Engineer: The target is the response regulator receiver protein from Geotalea uraniireducens.
Target sequence: MFLRPELMDEKIRRCRLSAKRIVVVDDSRVVLSVVTDILEAAGHNAVATQSGIEANTYIYGQHPPDLILLDVEMPLLNGDKKASIYKADLHLKKTPIILMSHKTDAEMEELCQSSGADGYILKPFEKDALLELLRKYC
Starting binder, a nanobody: DVQLQASGGGSVQAGGSLRLSCVASQNLFPLGVMGWYRQVPGSQRERVALIFGGNTNYAGSVEGRFTISRDNAKNSIYLQMNNLKPEDSAVYYCRAIDYNDYWGQGTQVTVSS

Folding the sequences together gives this model.
């Protein structure tokens, strides 16, 4: 319970008090760096990887992540297909999965519907768009 | 295309043991996830045990009683099930997650009181 907030923005205060473990999977080191910086500045623990197979090590552990960000355009692994696989697992069913892509809003709405992903964010990222998405799912 | 063949199910009295085997038709990536799920009629499949890289993960209801292991040379995983209880009765499915999601056909385990 807060005695008195030192911050005027309730969204920032809530994110800080509910630090989350977020797994980010993208084959671009630039994207991983940008997303990681934003997540950690918001008080979350980001676990970044370029490998969809390595990502399983972070996702299937004893405690599922609080959020998974998946790149759609990976060379060996479609993020939307991976989202479907994760959502089929009962122990991951409540973990929000957000797709990341250069595609259009219309395409991404369709991919979320077919994959079961909970939402999407378009690249290139705007900081405020990512923060708003974190507010919704964190 | 990977095929998974599960075997080793059967009937046993409570307190008994069984060992399940699952063989994959092709090598999977070493960091790929393999494991066992179980399902009783009318329920969703629930995770029993996973093995991935050097790590394992067990459902709380089986921890201490079940042991998953992997033999990469034989493309196989195993589930040693000890001190079986009637509530362990289910169809047990092996699963492999690589670039794709593969399921075996299941093997019945029945534990009688």
């Amino acid at each position: 319970m807060f005695l008195r907030p030192e911050l005027m923005d309730e969204k920032i205060r809530r994110c800080r008090l509910s630090a989350k473990r977020i797994v980010v999977v993208d084959d671009s080191r630039v994207v991983l760096s940008v997303v990681t910086d934003i997540l950690e500045a918001a008080g979350h623990n980001a676990v970044a990887t370029q490998s969809g197979i390595e990502a399983n090590t972070y996702i299937y552990g004893q405690h599922p992540p609080d959020l998974i960000l998946l790149d759609v355009e990976m060379p060996l692994l479609n993020g939307d297909k991976k989202a479907s696989i994760y959502k089929a697992d009962l122990h991951l069913k409540k973990t929000p999965i957000i797709l990341m892509s250069h595609k259009t809003d219309a395409e991404m709405e369709e991919l979320c519907q077919s994959s079961g992903a909970d939402g999407y964010i378009l690249k290139p990222f705007e900081k405020d768009a990512l923060l708003e998405l974190l507010r919704k799912y964190c | 295309d990977v095929q998974l063949q599960a075997s080793g199910g059967g009937s046993v009295q409570a307190g008994g043991s069984l060992r399940l085997s699952c063989v994959a038709s092709q090598n999977l990536f070493p960091l790929g996830v393999m494991g066992w799920y179980r399902q009783v009629p009318g329920s969703q499949r629930e995770r029993v045990a996973l093995i991935f890289g050097g790590n394992t993960n067990y459902a709380g209801s089986v921890e201490g009683r079940f042991t998953i292991s992997r033999d990469n040379a034989k493309n196989s995983i195993y589930l040693q099930m000890n001190n079986l209880k009637p509530e362990d009765s289910a169809v047990y499915y092996c699963r492999a997650i690589d670039y794709n999601d593969y399921w075996g056909q299941g093997t019945q385990v029945t534990v009688s009181s």
Every structure and every effect on binding discussed here is computed by a structure prediction model, not measured in a laboratory.

Engineer: The starting binder is the first template. Trial 1 combines p.Leu31Thr, p.Gly32Phe and p.Asn100Trp. What do the old residues do?

Analyst: Counting straight along the chain, Leu31 and Gly32 sit in the nanobody's CDR1 and Asn100 in CDR3. Leu31 rests against the target's Glu54, Gly32 grazes its Ile53, and Asn100 hydrogen-bonds to its Lys81. With all three edits, predicted affinity is lower, so the template stays. The model cannot place the new side chains with confidence. Two large aromatics replacing a glycine and an asparagine may crowd the contact, though the edits are not separated.

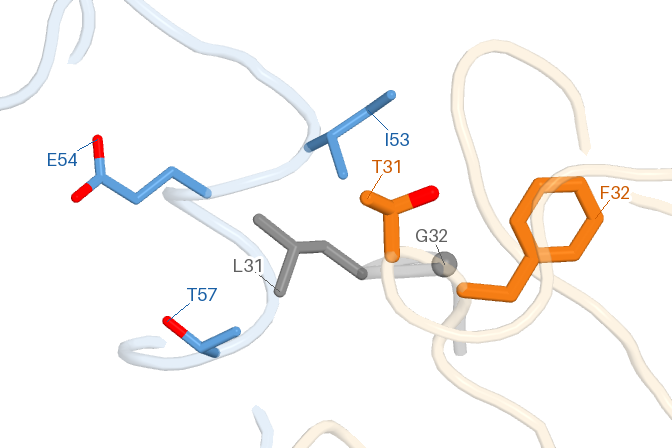
p.Leu31Thr and p.Gly32Phe near the target's Ile53, Glu54 and Thr57, with old side chains in gray, new ones in orange and target residues in blue. In every panel, a dashed line is a polar contact in that particular model; the description keeps to bonds found in a majority of the models.

Engineer: Trial 2 pairs p.Leu31Tyr with p.Leu50Phe. Where does Leu50 sit?

Analyst: It is in CDR2, against the target's Tyr60, while Leu31 covers Glu54. The pair ranks worse than the template, which is kept. No reliable arrangement emerges for either new residue. Both leucines become bulkier, flat aromatics, which may fit less well, but the trial cannot say which one matters more.

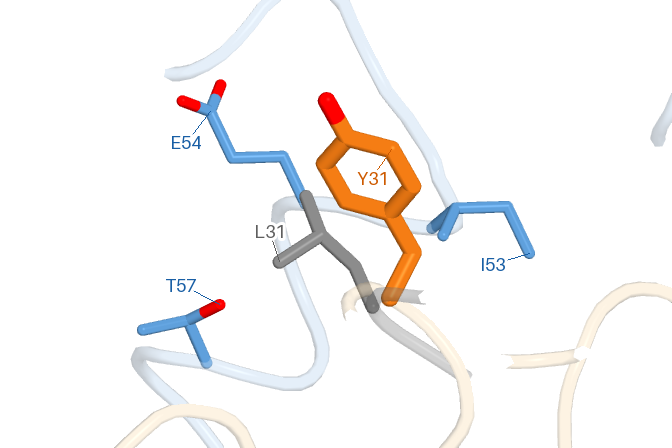
p.Leu31Tyr beside the target's Ile53, Glu54 and Thr57.

Engineer: Trial 3 is a single edit in CDR3, p.Arg95Tyr. What is Arg95 doing?

Analyst: It forms a salt bridge with the target's Asp89. The edit is predicted to impair binding, and Arg95 remains in the template. The pose of Tyr95 is uncertain, but one loss is plain: tyrosine carries no positive charge, so it cannot replace that salt bridge. This is the likely reason.

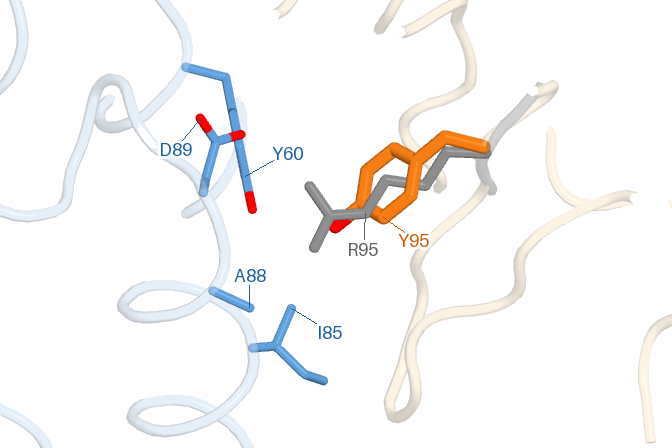
p.Arg95Tyr, laid onto the earlier design's pose, near the target's Tyr60, Ile85, Ala88 and Asp89.

Engineer: Trial 4 is also a single edit, p.Ile97Phe. Both residues are greasy, so what is at stake?

Analyst: Ile97, in CDR3, lies against the target's Tyr60. The phenylalanine variant is less likely to bind, by the model, and the isoleucine stays. Where Phe97 would settle is unclear. Since greasiness is preserved, the larger ring is the natural suspect: the space here may suit a compact side chain.

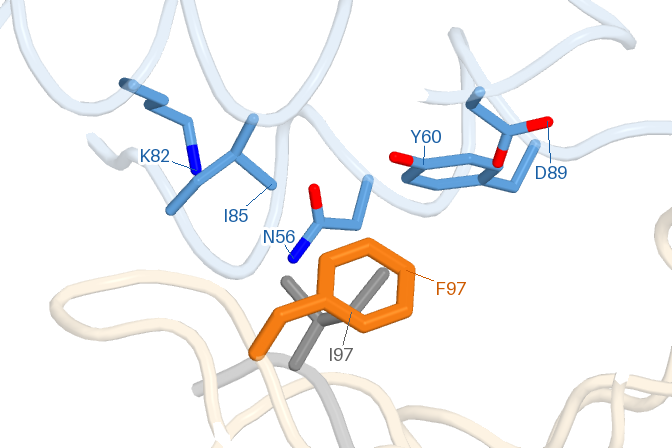
p.Ile97Phe near the target's Asn56, Tyr60, Lys82, Ile85 and Asp89.

Engineer: Trial 5 shrinks two CDR3 residues at once, p.Tyr99Asn and p.Asp101Ser. What do the originals touch?

Analyst: Tyr99 spreads over the target's Ile53, Leu76 and Leu77, and Asp101 sits against Ile85. The double edit ranks better, so Asn99 and Ser101 enter the template. Asn99 keeps Ile53 and Leu77, and Ser101 keeps Ile85. The neighboring Asp98 now meets Ile53, and its backbone hydrogen-bonds to Asn56 and Lys82. The salt bridge from Arg95 to Asp89 disappears. Smaller side chains may let the loop settle closer, but the two edits' shares are unknown.

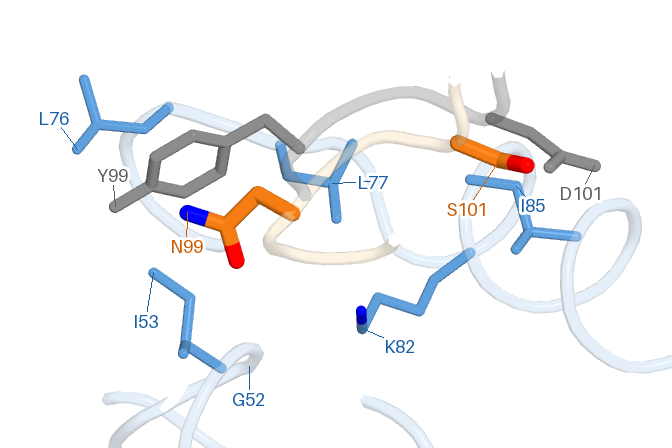
p.Tyr99Asn and p.Asp101Ser near the target's Gly52, Ile53, Leu76, Leu77, Lys82 and Ile85.

Engineer: Trial 6 puts p.Leu50Met, p.Phe52Asp and p.Arg95Tyr on this new template. What do those three residues contribute now?

Analyst: Leu50 still covers the target's Tyr60. Phe52, also in CDR2, contacts Thr57, Tyr60 and Gly61. Arg95 only skims Tyr60, Ile85, Ala88 and Asp89. Predicted affinity is far lower, and none of the edits is kept. The model offers no dependable placement for them. Swapping a greasy ring for a charged aspartate at position 52 is a plausible cause, but the set does not isolate it.

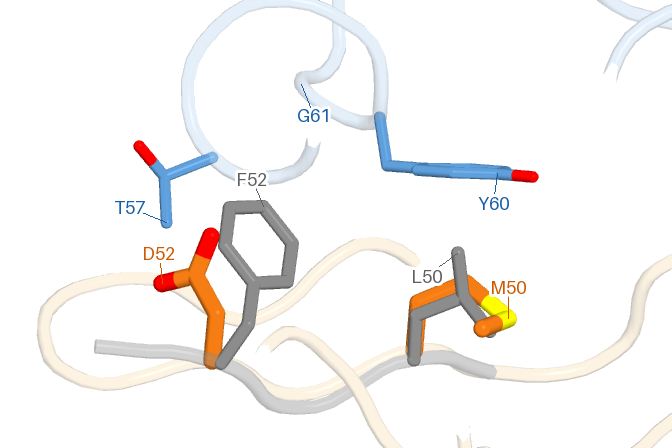
p.Phe52Asp and p.Leu50Met, laid onto the earlier design's pose, near the target's Thr57, Tyr60 and Gly61.

Engineer: Trial 7 enlarges two residues, with p.Tyr58Trp in CDR2 and p.Ser101Met in CDR3. What do they replace?

Analyst: Tyr58 has only a glancing contact with the target's Gln62, whereas Ser101 sits against Ile85. The pair ranks far worse, and the template is unchanged. Neither new side chain is placed reliably. Methionine is greasy enough for an isoleucine neighbor, so its extra size is the likelier problem at 101, if that edit is to blame at all.

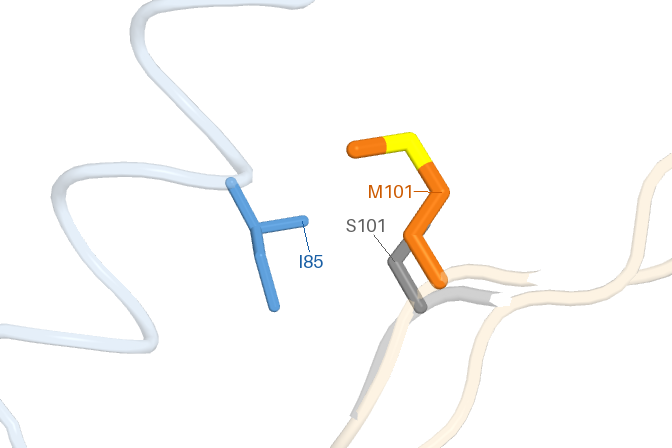
p.Ser101Met beside the target's Ile85.

Engineer: Trial 8 returns to two familiar positions with p.Leu50Met and p.Arg95Ile. Have their contacts changed?

Analyst: No. Leu50 lies on the target's Tyr60, and Arg95 makes light contact with Tyr60, Ile85, Ala88 and Asp89. Together the edits are predicted to impair binding severely, so both original residues stay. The variant's pose is too uncertain to read. The contacts do not explain so large a drop, and p.Leu50Met has yet to be tested alone.

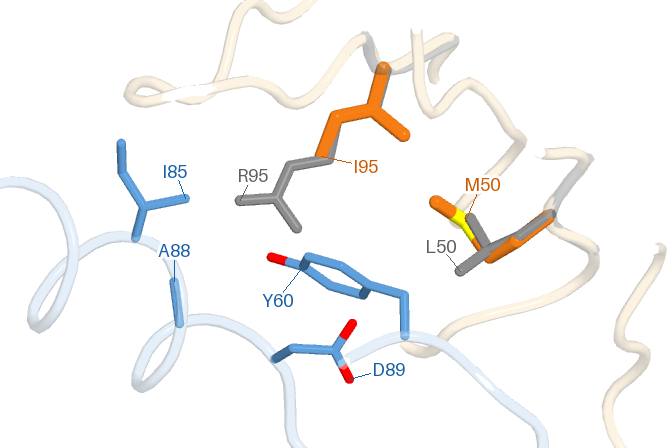
p.Arg95Ile and p.Leu50Met, laid onto the earlier design's pose, near the target's Tyr60, Ile85, Ala88 and Asp89.

Engineer: Trial 9 spans two loops: p.Gly32Asp, p.Asp98His and p.Asn100Trp. What is there beforehand?

Analyst: Gly32 brushes the target's Ile53. Asp98 rests on Ile53, with backbone hydrogen bonds to Asn56 and Lys82. Asn100 hydrogen-bonds to Lys81. The triple variant is far less likely to bind, by the model, and the template holds. Its new contacts cannot be stated with confidence. All three replacements are larger than what they replace, so crowding is possible, but no single edit can be blamed.

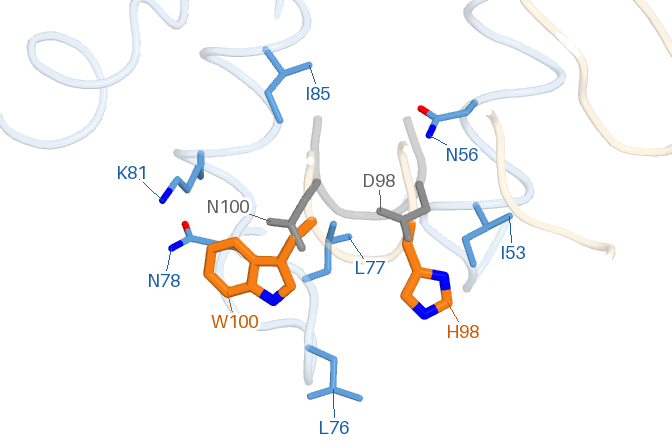
p.Asp98His and p.Asn100Trp near the target's Ile53, Asn56, Leu76, Leu77, Asn78, Lys81 and Ile85.

Engineer: Trial 10 is p.Arg95Tyr alone, the edit from trial 3, now on the template with Asn99 and Ser101. What does Arg95 still offer?

Analyst: Only weak contact with the target's Tyr60, Ile85, Ala88 and Asp89; its salt bridge is already gone. This time the edit ranks better, and Tyr95 joins the template. It sits against Tyr60 and hydrogen-bonds to it, while the binder's Ile97 also reaches Asn56. The likely difference from trial 3 is that no salt bridge is sacrificed, so tyrosine's ring and hydroxyl bring a net gain.

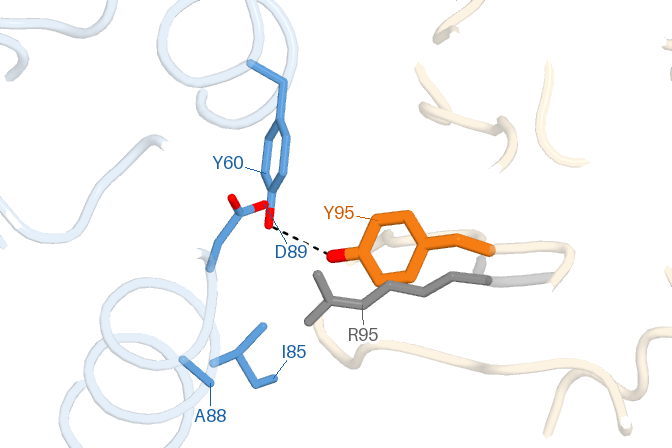
p.Arg95Tyr near the target's Tyr60, Ile85, Ala88 and Asp89.

Engineer: Trial 11 joins p.Asn57Ser in CDR2 to p.Asn99Pro in CDR3. What do the two asparagines do?

Analyst: Both use their side chains to hydrogen-bond to the target's backbone, Asn57 at Tyr60 and Asn99 at Leu76. Asn57 also lies against Gln62, and Asn99 against Leu77. Predicted affinity is much lower with the edits, so both asparagines stay. The model does not settle on a trustworthy pose. Proline's side chain cannot form a hydrogen bond, which probably hurts at 99; the serine's share is unknown.

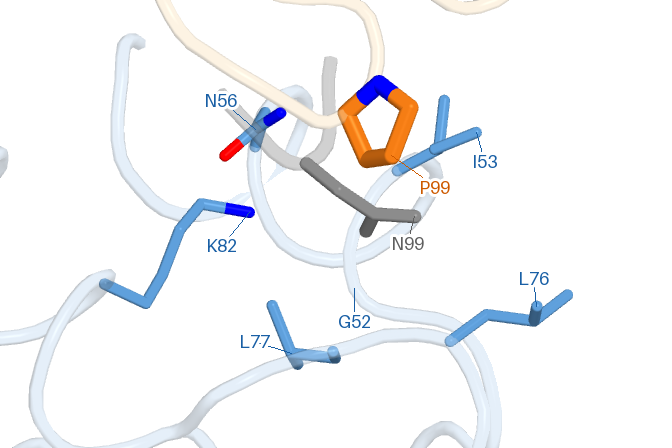
p.Asn99Pro, laid onto the earlier design's pose, near the target's Gly52, Ile53, Asn56, Leu76, Leu77 and Lys82.

Engineer: Trial 12 changes three CDR3 residues: p.Ile97Ser, p.Asp98Ile and p.Ser101Ile. What do they hold together?

Analyst: Ile97 touches the target's Asn56, Tyr60 and Lys82. Asp98 meets Ile53 and makes its two backbone hydrogen bonds, to Asn56 and Lys82. Ser101 sits on Ile85. The combination ranks far worse and is dropped. Its contacts remain unresolved. Serine gives up most of the greasy surface that Ile97 offers Tyr60, a likely cost, though the other edits may matter as much.

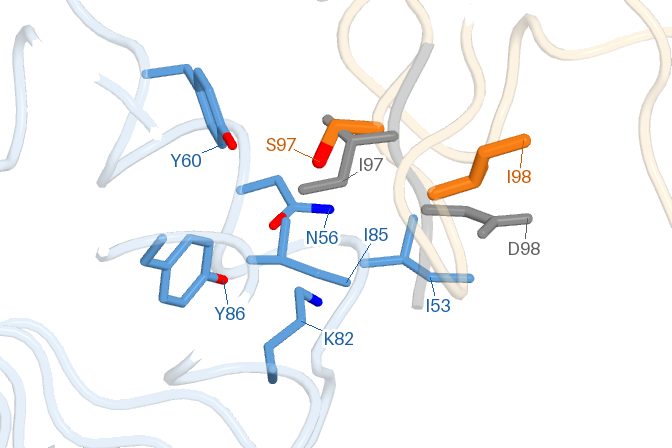
p.Ile97Ser and p.Asp98Ile, laid onto the earlier design's pose, near the target's Ile53, Asn56, Tyr60, Lys82, Ile85 and Tyr86.

Engineer: Trial 13 is p.Phe29Ser, in CDR1. Does Phe29 reach the target?

Analyst: Not in any lasting way. Predicted affinity is essentially unchanged, and the template keeps Phe29. Ser29 has no stable target contact either. A residue that stands clear of the interface has little binding to lose, which fits the flat result.

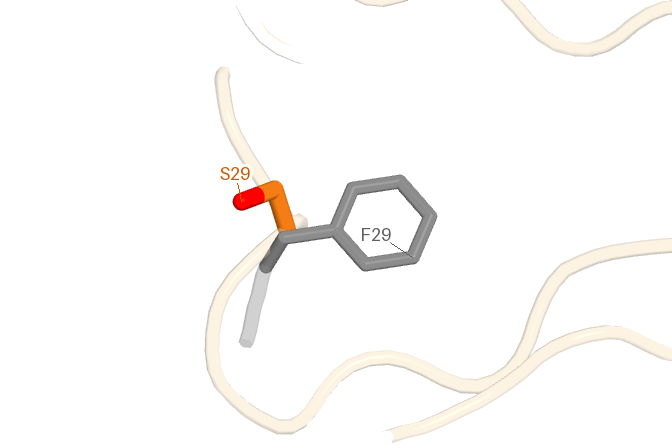
p.Phe29Ser, with no target residue close enough to be drawn.

Engineer: Trial 14 groups p.Leu50Trp, p.Tyr95Phe and p.Asp98Leu. What is being replaced?

Analyst: Leu50 and Tyr95 both lie against the target's Tyr60, and Tyr95 also hydrogen-bonds to it. Asp98 contacts Ile53 and bonds through its backbone to Asn56 and Lys82. The trio is predicted to impair binding strongly, leaving the template as it is. No firm pose is available. Phenylalanine lacks the hydroxyl that tyrosine needs for its hydrogen bond, one probable loss among three untested separately.

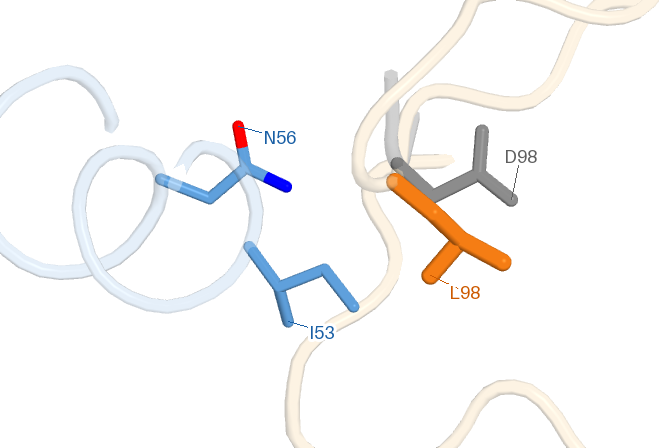
p.Asp98Leu near the target's Ile53 and Asn56.

Engineer: Trial 15 rewrites three neighbors: p.Asn99Tyr, p.Asn100Gly and p.Ser101Asp. So 99 and 101 go back to their starting residues?

Analyst: Yes, with glycine between them. The residues they displace are Asn99, whose side chain hydrogen-bonds to the target's Leu76 backbone and which lies on Leu77; Asn100, hydrogen-bonded to Lys81; and Ser101, against Ile85. By the model, this variant is far less likely to bind, and the template stands. The new contacts are not resolved. Glycine has no side chain to bond with Lys81, and that may contribute, but the reversions are equally open to suspicion.

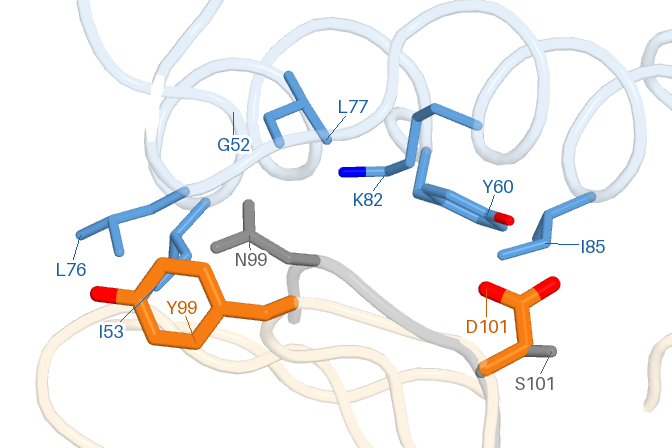
p.Asn99Tyr and p.Ser101Asp, laid onto the earlier design's pose, near the target's Gly52, Ile53, Tyr60, Leu76, Leu77, Lys82 and Ile85.

Engineer: Trial 16 isolates position 98 with p.Asp98Trp. What does Asp98 provide?

Analyst: Contact with the target's Ile53, plus backbone hydrogen bonds to Asn56 and Lys82. The single edit ranks far worse, so Asp98 stays. Trp98 has no reliable position. Any residue has a backbone, so the trouble probably lies in the side chain: tryptophan is much larger and lacks aspartate's negative charge. The same is true, to a lesser degree in size, of the histidine, isoleucine and leucine in earlier failed sets.

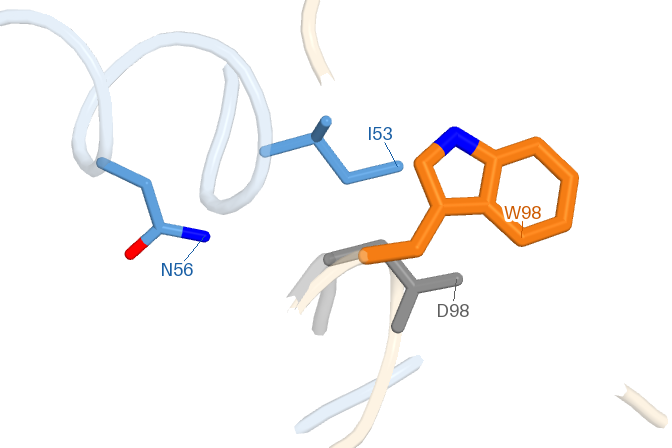
p.Asp98Trp near the target's Ile53 and Asn56.

Engineer: Trial 17 brings back p.Phe29Ser and adds p.Leu31Ile and p.Phe52Thr. What are the current contacts?

Analyst: Phe29 has none that last. Leu31 rests on the target's Ile53 and Glu54, and Phe52 on Thr57 and Tyr60. The trio ranks better, and all three edits enter the template. Ser29 now meets Ile53, Ile31 keeps both of its contacts, and Thr52 keeps Thr57 but loses Tyr60. Elsewhere, Asn99 loses Leu77. With contacts both won and lost, the gain is not clearly explained. Because p.Phe29Ser alone does nothing, the other edits, or the combination, probably matter.

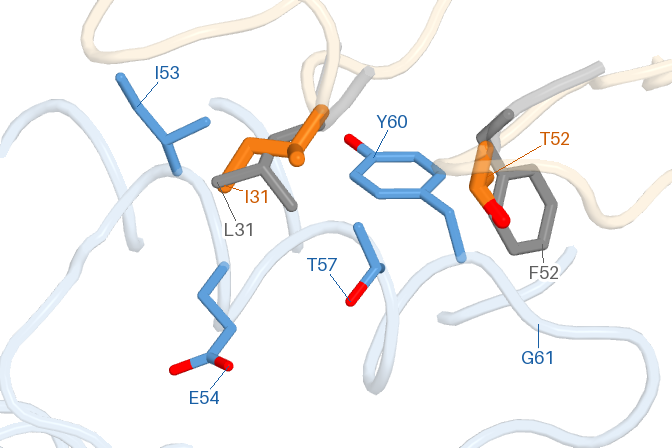
p.Phe52Thr and p.Leu31Ile near the target's Ile53, Glu54, Thr57, Tyr60 and Gly61.

Engineer: Trial 18 pairs p.Gly32Val with p.Asn100Gln. What do Gly32 and Asn100 touch in this template?

Analyst: Very little: Gly32 skims the target's Ile53, and Asn100 skims Lys81. Predicted affinity is higher with the pair, and both edits are carried forward. Their own contacts stay slight, Val32 with Ile53 and Gln100 with Ile85. The changes lie nearby: Val33 reaches Thr57, the backbone of Ile97 hydrogen-bonds to Asn56, and Asn99 regains Leu77. The benefit therefore looks indirect, and the edits are not separated.

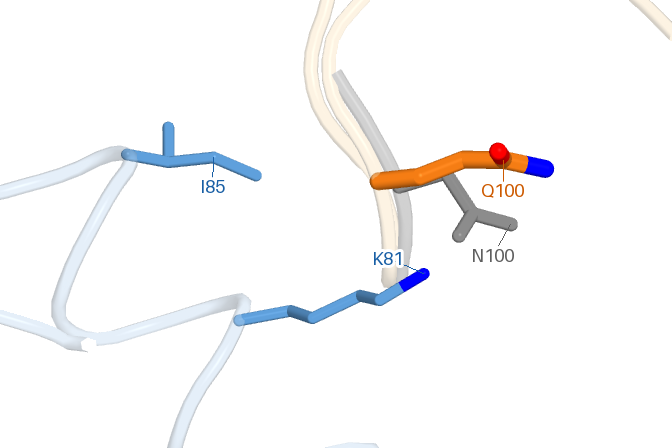
p.Asn100Gln near the target's Lys81 and Ile85.

Engineer: That is the last trial. Which design is best overall?

Analyst: The one from trial 18. It carries Ser29, Ile31, Val32, Thr52, Tyr95, Asn99, Gln100 and Ser101, and it ranks far better than the starting binder, by the model.
Final binder sequence: DVQLQASGGGSVQAGGSLRLSCVASQNLSPIVVMGWYRQVPGSQRERVALITGGNTNYAGSVEGRFTISRDNAKNSIYLQMNNLKPEDSAVYYCYAIDNQSYWGQGTQVTVSS

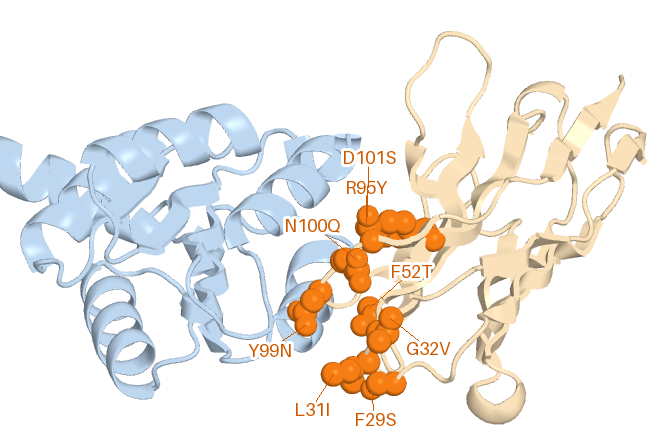
The whole final complex, with the target in pale blue, the binder in pale orange and the side chains that differ from the start as orange spheres.

Engineer: What does this target want from a binder?

Analyst: The predictions favor a compact, well-shaped CDR3. At 97 they favor isoleucine, greasy but not bulky, against the target's Asn56, Tyr60 and Lys82; phenylalanine alone ranks worse. At 98 they favor aspartate, and tryptophan alone ranks far worse. Asparagine at 99 and serine at 101 suit the Leu76, Leu77 and Ile85 region, though they arrive together, and larger replacements fail only in mixed sets.

Engineer: And position 95?

Analyst: It depends on its surroundings. Arginine is favored while it holds Asp89; once that bridge is gone, tyrosine against Tyr60 is favored. An edit that fails in one template can deserve a second look in another.

Engineer: What about the rest of the surface?

Analyst: In CDR2, the predictions favor keeping Leu50 on Tyr60 and Asn57 bonded to Tyr60's backbone, although their replacements are never tested alone. Threonine is accepted at 52, while aspartate appears there only in a failed set. In CDR1, a greasy isoleucine at 31 and a small valine at 32 belong to improved sets. Framework residues Tyr37 and Arg47 both engage Asp89 in the final model, so leaving them alone is prudent, though untested.

Engineer: What should a designer avoid?

Analyst: The clearest warnings are a large aromatic at 97 or 98. More tentatively, the predictions disfavor bulk at 50, 100 and 101, proline at 99, and new negative charge at 32 or 52, since those edits always come in company.